Researcher: The target is an ArnR1-like winged helix-turn-helix domain-containing protein from Eubacteriales, possibly just one domain of it.

Target sequence: MSPKQEDIFLHLYAKFKPIDKFFAVKILEDLIIKGELYIEEIYLIFSNRKKAKIRKIIDELYKNHLIQETDKNNKKIYKITNSGEQLIMESYKNHPFF

Starting nanobody: QVQLVESGGGLVQAGGSLRLSCAASGLDDRSYALGWFRQAPGKEREFVAAILYTGFATYADSVKGRFTISRDNSKNTQYLQMNSLKPEDTAVYYCAAGRLGALVTGENAAYWGQGTQVTVSS

The two are predicted to dock like this:
């Protein structure tokens, strides 16, 4: 993880370790790209590895209002919130690659 | 290959309006944030506006309420509607695309158009 990736979450995710911020950003970006994802699809982003860690990260994202959880087809489905989109876009706004 | 082509720049009186367009090719539009930056003579390039595939948009404070960014995902084209133009908006405006995922991988994923001149006379 580059220093720029770590800076994305520094002020919003003081609780996340640097590596956990990587997973959190990847989940948020995939929700932007794909619209909504079931929990199984989120696990597949990481090839079904580290599920306990990914579960905790999803819970923290939900607790901080960066994702929302709804029911669809009797399963939990996740979608990024406006706050989550704002987080990602603030990173782009100030990103030295952009 | 990704190409961005701007159009719509020109000369306009203060208080007037312009609409910039940027046609993008060679990219998967779901994976890109699209945006505009501008550069006035002797100044650094500055952020103006950006928009996600979802329609979520953000703006520089200096243009909020006056500028509106939009995208037509079916045409892979973004637009910048500029209203209530001021002489300080005079700049070369650059269309930009930033690939989502680059923040995670650290790859350089920004693409730039050639720029279009906007001149606002008093």
């Amino acid at each position: 993880m580059s220093p720029k990736q770590e800076d994305i979450f520094l002020h919003l995710y003081a609780k996340f370790k640097p590596i956990d911020k990587f997973f959190a950003v990847k989940i948020l970006e995939d929700l932007i790209i794909k619209g909504e994802l079931y929990i199984e699809e989120i696990y597949l982003i990481f090839s079904n590895r580290k599920k306990a860690k990914i579960r905790k990260i999803i819970d923290e994202l939900y607790k901080n209002h960066l994702i929302q959880e709804t029911d669809k087809n009797n399963k939990k489905i996740y979608k990024i919130t406006n706050s989550g989109e704002q987080l990602i876009m603030e990173s782009y706004k100030n990103h030295p690659f952009f | 290959q990704v190409q961005l082509v701007e159009s719509g720049g020109g000369l306009v009186q203060a208080g007037g309006s312009l609409r910039l367009s940027c046609a993008a090719s060679g990219l998967d539009d779901r994976s890109y944030a699209l945006g505009w930056f501008r550069q006035a003579p002797g100044k650094e390039r500055e952020f103006v506006a950006a928009i996600l595939y979802t329609g979520f948009a953000t703006y520089a404070d200096s243009v909020k309420g006056r500028f509106t960014i939009s995208r037509d995902n079916s045409k892979n084209t973004q637009y910048l509607q500029m209203n209530s133009l001021k002489p300080e908006d005079t700049a070369v405006y650059y269309c930009a695309a930033g690939r989502l995922g680059a923040l995670v991988t650290g790859e350089n994923a920004a693409y730039w158009g050639q720029g279009t001149q906007v001149t606002v006379s008093s």

How does the nanobody sit?

Modeller: Every structure and binding outcome here is computed, not measured. Numbering runs sequentially along each chain, with no antibody scheme.

The binder's CDR2 lies along a target helix: L52 and F56 meet E85 and M89, T58 touches M89, and T54 hydrogen-bonds to E85. In CDR3, L100 rests against the target's I32, I33 and Y92, while the backbones of R99 and G101 bond to Y92 and E29. Further along, the binder's V104 meets F22 and V25, and N108 and A110 reach the target's F97. Framework residues F37 and F47 touch the target's F98 and K93, respectively.

Researcher: I'm deciding whether to order the variant with R to I at position 99. Is it predicted to bind better or worse than the starting design?

Modeller: Far worse. This CDR3 arginine bonds through its backbone to the target's Y92, and with isoleucine no reliable pose emerges. Isoleucine has the same backbone groups, so that bond alone doesn't explain the loss. Its branching may disturb the loop.

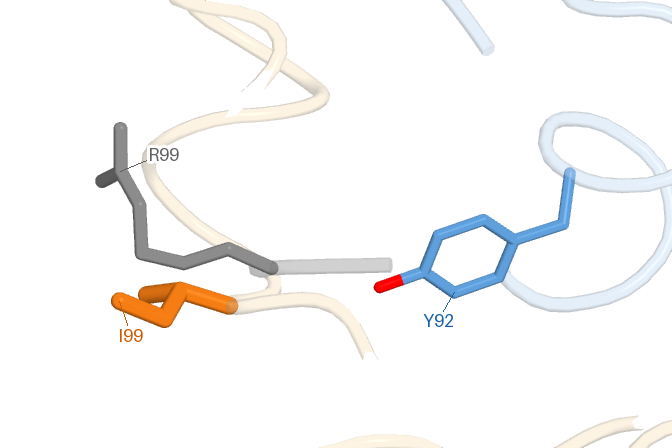
R to I at position 99 beside the target's Y92, with the old side chain gray, the new one orange and target residues blue. Here and below, any dashes link polar atoms that lie close in one sampled model; the text follows the consensus of the predictions, so the two can differ.

Researcher: If L to A at position 103 were made, would binding suffer?

Modeller: No, it's predicted to hold steady. The CDR3 leucine lies against the target's Y92, and alanine keeps that contact while also touching H95. A large side chain seems dispensable here, but the starting design remains the running best.

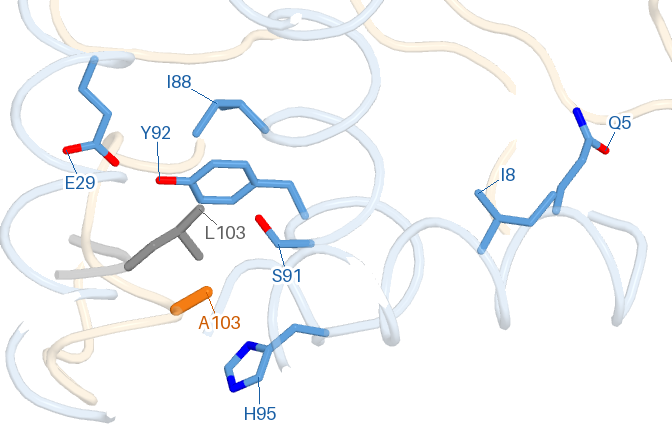
L to A at position 103, with target residues including S91, Y92 and H95.

Researcher: Is it a worse binder after R to V at position 30?

Modeller: Yes, predicted binding is much worse. The arginine, in CDR1, only grazes the target's I33, yet the valine design has no dependable placement. So faint a contact doesn't account for so large a drop.

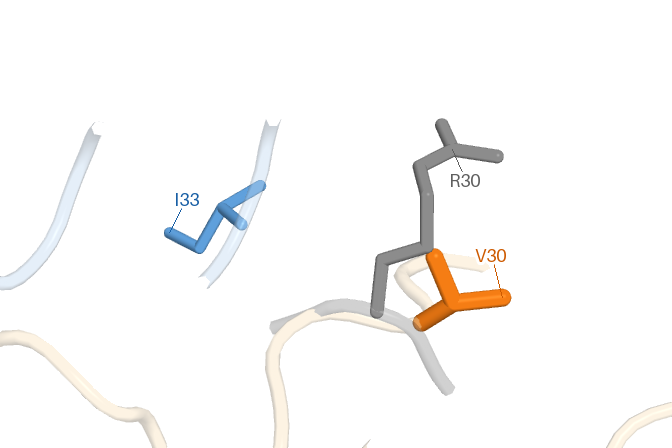
R to V at position 30 near the target's I33, with the variant laid onto the earlier design's pose.

Researcher: Would G to E at position 106 help or hurt?

Modeller: Hurt, according to the prediction. Neither residue makes lasting contact with the target, so the cause may lie within CDR3. Glycine allows backbone angles that glutamate finds costly, and the loop may need them.

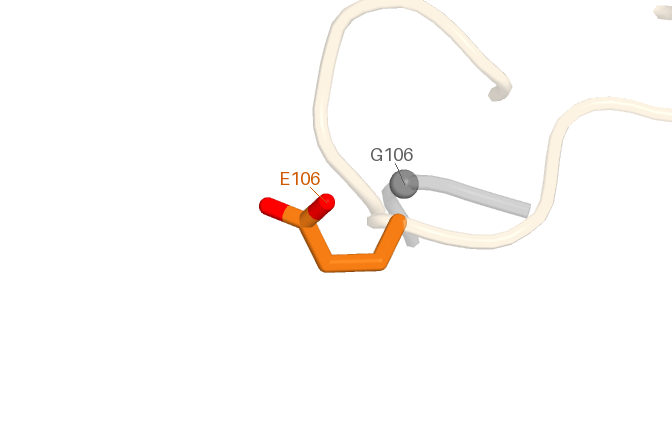
G to E at position 106, with the old binder laid onto the new pose and no target residue close enough to draw.

Researcher: Does A to L at position 33 bind better or worse than the running best?

Modeller: Better, by prediction. The binder's alanine, in CDR1, only brushes the target's M89 and F98, whereas leucine settles against both and against Y92. It probably fills a hydrophobic gap that a methyl group leaves open. This design becomes the running best.

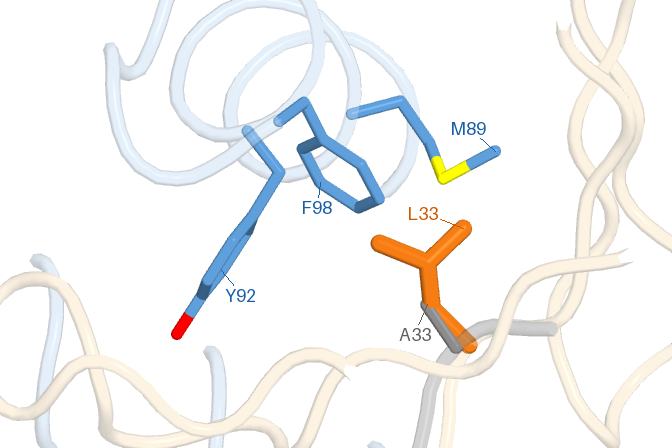
A to L at position 33, with the target's M89, Y92 and F98.

Researcher: With F to L at position 56, would binding suffer?

Modeller: Yes, it's expected to. The CDR2 phenylalanine spans the target's N82, E85, Q86 and M89, while leucine retains only E85 and Q86. It seems to give up the ring's broad coverage without gaining anything in exchange.

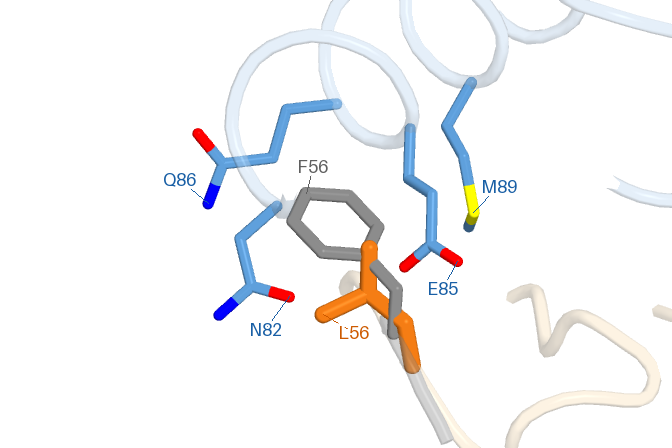
F to L at position 56, with the target's N82, E85, Q86 and M89.

Researcher: Is the binder weaker after L to V at position 100?

Modeller: Yes, the modelled binding is weaker. Leucine nestles among the target's I32, I33 and Y92. Valine instead touches E29 and bonds to Y92 through its backbone, and the binder's G101 loses its backbone bond to E29. Valine is probably too short for the hydrophobic patch.

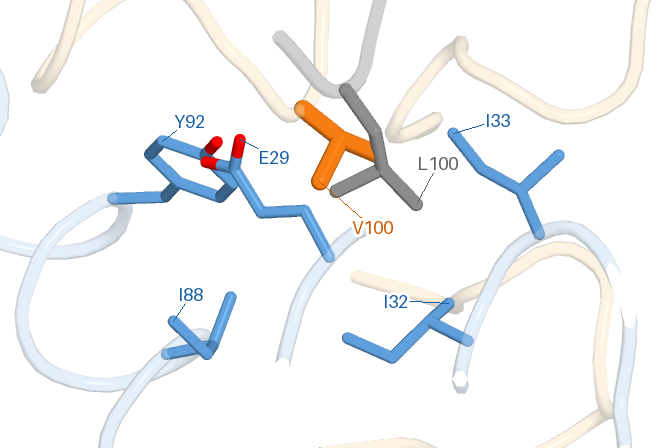
L to V at position 100, with target residues including E29, I32, I33 and Y92.

Researcher: Would L to D at position 52 help or hurt the interaction?

Modeller: It's predicted to hurt. This CDR2 leucine lies against the target's E85 and M89. Aspartate touches I32 instead and puts a negative charge close to E85. Repulsion and the lost methionine contact probably outweigh a contact gained between the binder's N108 and the target's F97.

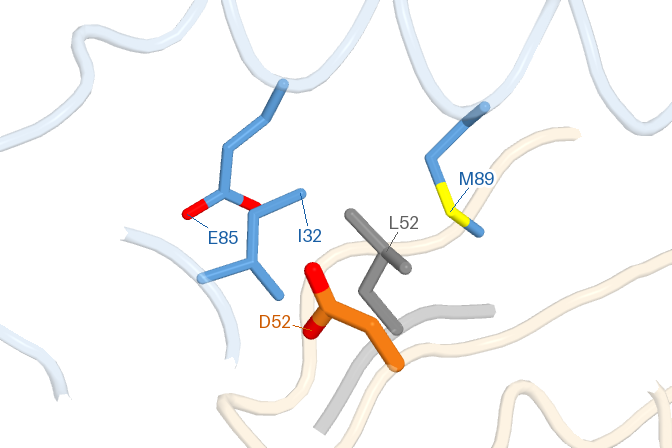
L to D at position 52, with the target's I32, E85 and M89.

Researcher: If I order F to Y at position 56, should I expect better or worse binding?

Modeller: Neither, the prediction is about the same. Tyrosine keeps the ring and its contacts with the target's E85, Q86 and M89, though not N82. The hydroxyl brings no evident benefit, and the running best keeps phenylalanine.

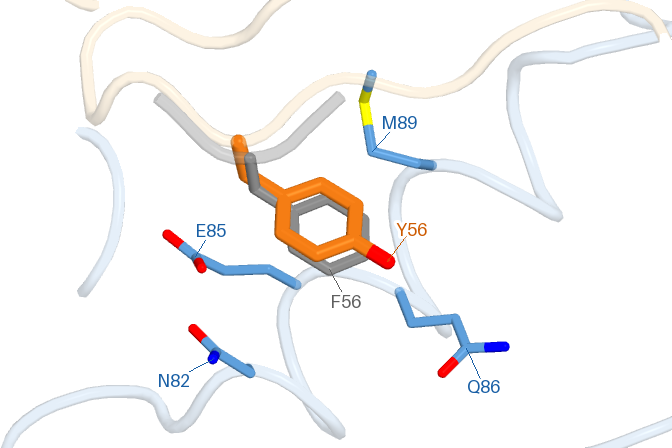
F to Y at position 56, with the target's N82, E85, Q86 and M89.

Researcher: Would binding suffer from R to I at position 30?

Modeller: Yes, in the prediction it drops. In the running best, arginine lies against the target's I33 and hydrogen-bonds to its backbone. Isoleucine makes only glancing contact and, like valine, has no side-chain donor, which may explain the drop.

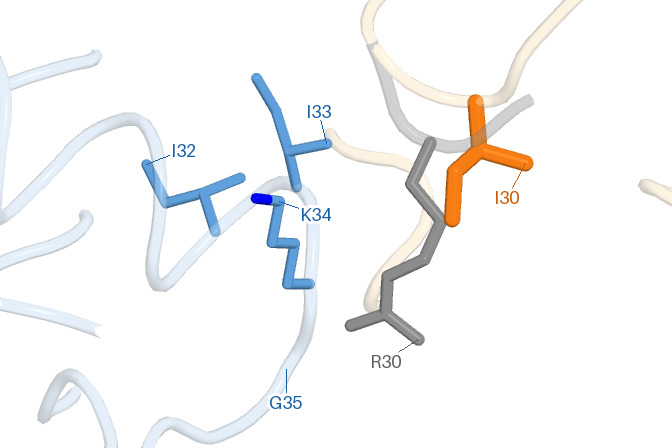
R to I at position 30, with the target's I32, I33, K34 and G35.

Researcher: After F to A at position 56, is it a worse binder than the running best?

Modeller: No, it's predicted to bind better. Of the ring's contacts, alanine keeps only the target's E85, and the binder's R30 loses its bond to I33. However, the neighbouring A57 gains a backbone hydrogen bond to the target's Q86. I infer that a very small side chain lets the CDR2 backbone approach the helix, which leucine is still too bulky to allow. The running best now carries L33 and A56.

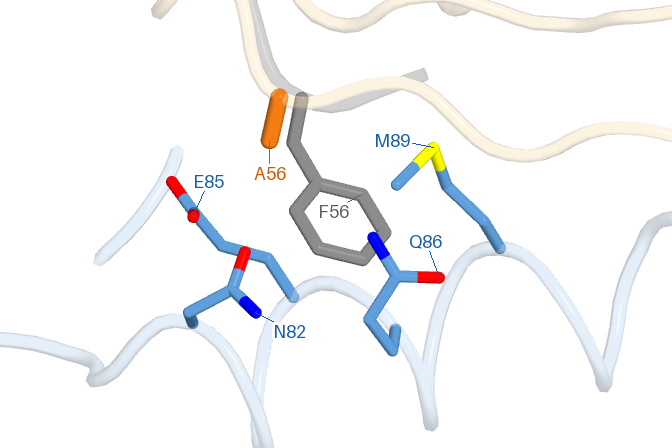
F to A at position 56, with the target's N82, E85, Q86 and M89.

Researcher: Does A to M at position 56 help or hurt?

Modeller: The prediction says it hurts. Methionine extends from the target's E85 to N82 and Q86, and the binder's T54 gains contact with E85. But A57 loses its backbone bond to Q86, and V104 leaves the target's F22. Here, room for the backbone appears to matter more than added side-chain contact.

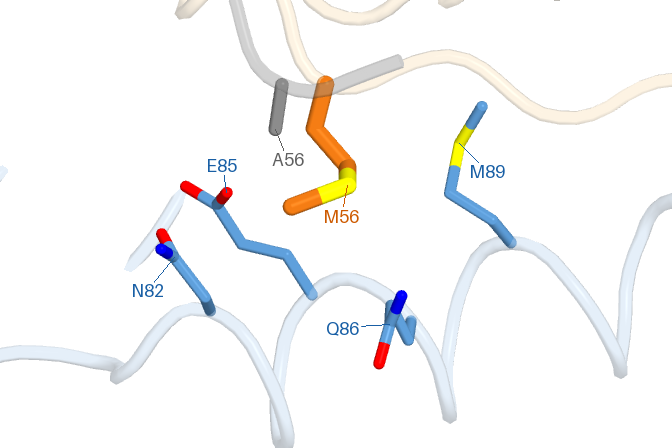
A to M at position 56, with the target's N82, E85, Q86 and M89.

Researcher: How would R to G at position 30 compare with the running best?

Modeller: Worse; predicted binding falls. Arginine rests against the target's I33, which glycine hardly reaches. The binder's S31 picks up I33 and V104 picks up the target's V25, apparently without compensating. With valine and isoleucine also faring poorly, arginine's long reach or polar tip seems to matter.

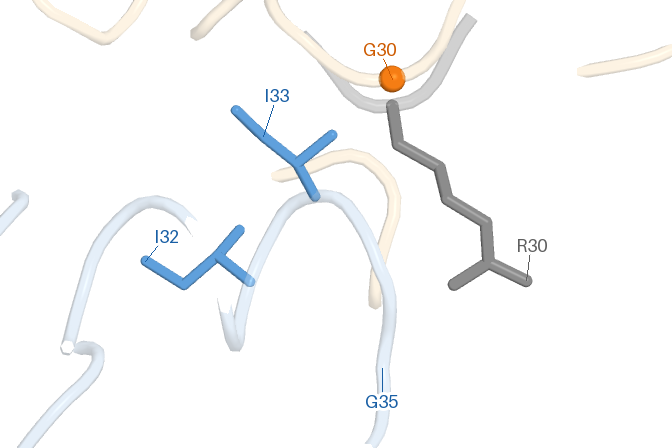
R to G at position 30, with the target's I32, I33 and G35.

Researcher: If L to V at position 33 were made, would binding suffer?

Modeller: Yes, the prediction is worse, and the contacts don't readily say why. Valine keeps leucine's contacts with the target's M89 and Y92 and adds F98. Elsewhere, the binder's R30 and Y59 gain hydrogen bonds, to I33 and K93 respectively, and V104 replaces L103 against the target's V25. Leucine's extra length may simply fill the space better than valine or alanine.

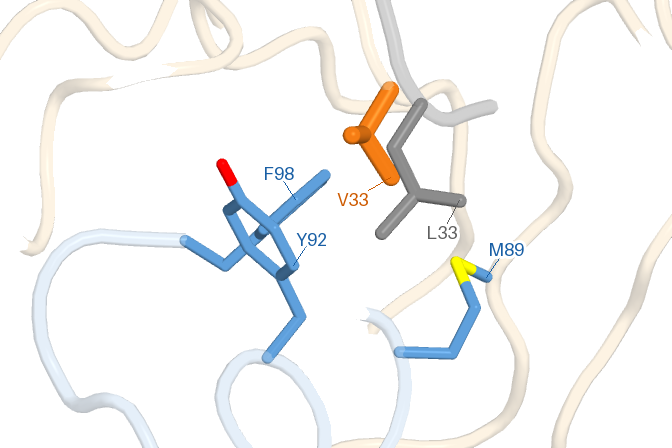
L to V at position 33, with the target's M89, Y92 and F98.

Researcher: Is the binder any worse after N to L at position 108?

Modeller: No, its computed binding is about the same. Either side chain at this CDR3 position leans on the target's F97, and with leucine the binder's V104 also gains V25. Extra hydrophobicity seems to earn little here, so asparagine stays.

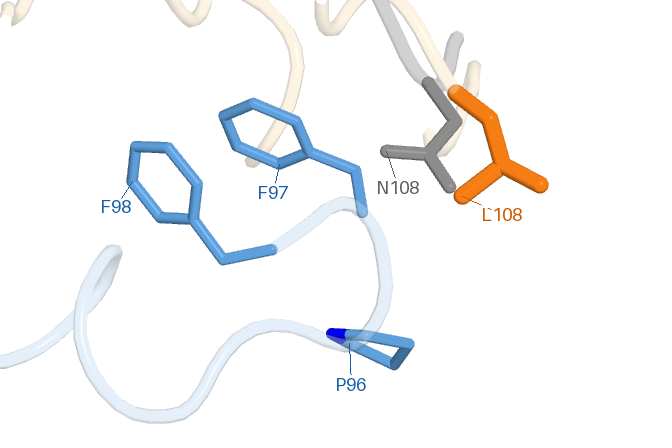
N to L at position 108, with the target's P96, F97 and F98.

Researcher: Would L to R at position 100 help or hurt?

Modeller: It's predicted to hurt badly. Arginine leaves the target's I32 and I33, lies against Y92 and H95, and bonds to the backbones of S91 and H95, while its own backbone bonds to E29 and Y92. The pose shifts: the binder's V104 meets the target's F23 and F46, but R30, A56 and A57 lose their holds on I33, E85 and Q86. The hydrophobic patch probably cannot house a charge, and the new bonds don't make up for the displacement.

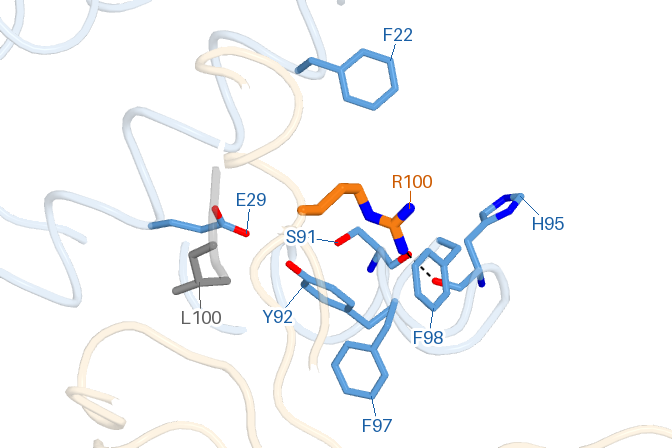
L to R at position 100, with the old binder laid onto the new pose and target residues including E29, S91, Y92 and H95.

Researcher: Would the variant with Y to W at position 53 bind better or worse?

Modeller: Better; predicted binding improves. The CDR2 tyrosine has no consistent target contact, whereas tryptophan hydrogen-bonds to the backbone of the target's I32, presumably through its ring NH. The binder's R30 also regains its bond to the backbone of I33, so these bonds may secure that helix end together. This change joins the running best.

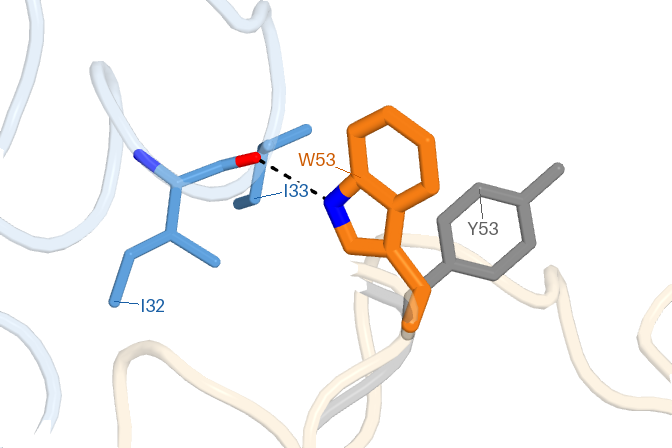
Y to W at position 53, with the target's I32 and I33.

Researcher: Would binding suffer with L to P at position 100?

Modeller: Yes, severely, as predicted. Leucine sits against the target's I32, I33 and Y92, but proline yields no trustworthy pose. It lacks leucine's reach, has no backbone NH and constrains the loop, any of which could contribute.

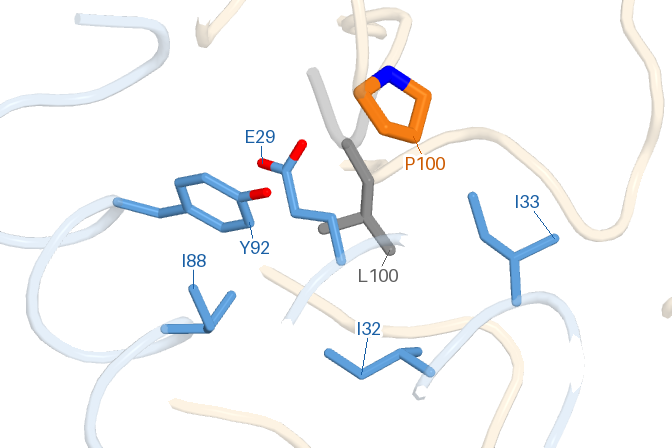
L to P at position 100, with target residues including E29, I32, I33 and Y92.

Researcher: Which design is best overall?

Modeller: The one with A to L at position 33, Y to W at position 53 and F to A at position 56. It is predicted to bind far better than the start, with moderate confidence in the interface.

Its sequence: QVQLVESGGGLVQAGGSLRLSCAASGLDDRSYLLGWFRQAPGKEREFVAAILWTGAATYADSVKGRFTISRDNSKNTQYLQMNSLKPEDTAVYYCAAGRLGALVTGENAAYWGQGTQVTVSS

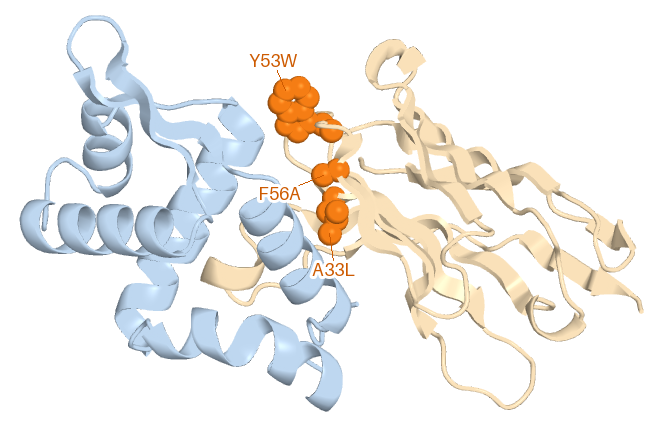
The whole final complex, with the target pale blue, the binder pale orange and side chains that differ from the start as orange spheres.

Researcher: What does this target want from a binder?

Modeller: The predictions favor leucines at binder positions 33, 52 and 100, covering the hydrophobic surface formed by the target's I32, I33, M89 and Y92. They favor long side chains with hydrogen-bond donors, R30 and W53, reaching the target's backbone at I33 and I32. At binder position 56, alanine does best, apparently letting A57 bond to the target's Q86, while an aromatic ring beats leucine. CDR3 adds backbone bonds to the target's E29 and Y92 and fares better with R99 and G106 retained, though positions 103 and 108 tolerate the changes tried.

The predictions argue against a negative charge at binder position 52, shorter side chains at 30 or 33, and valine, arginine or proline at 100.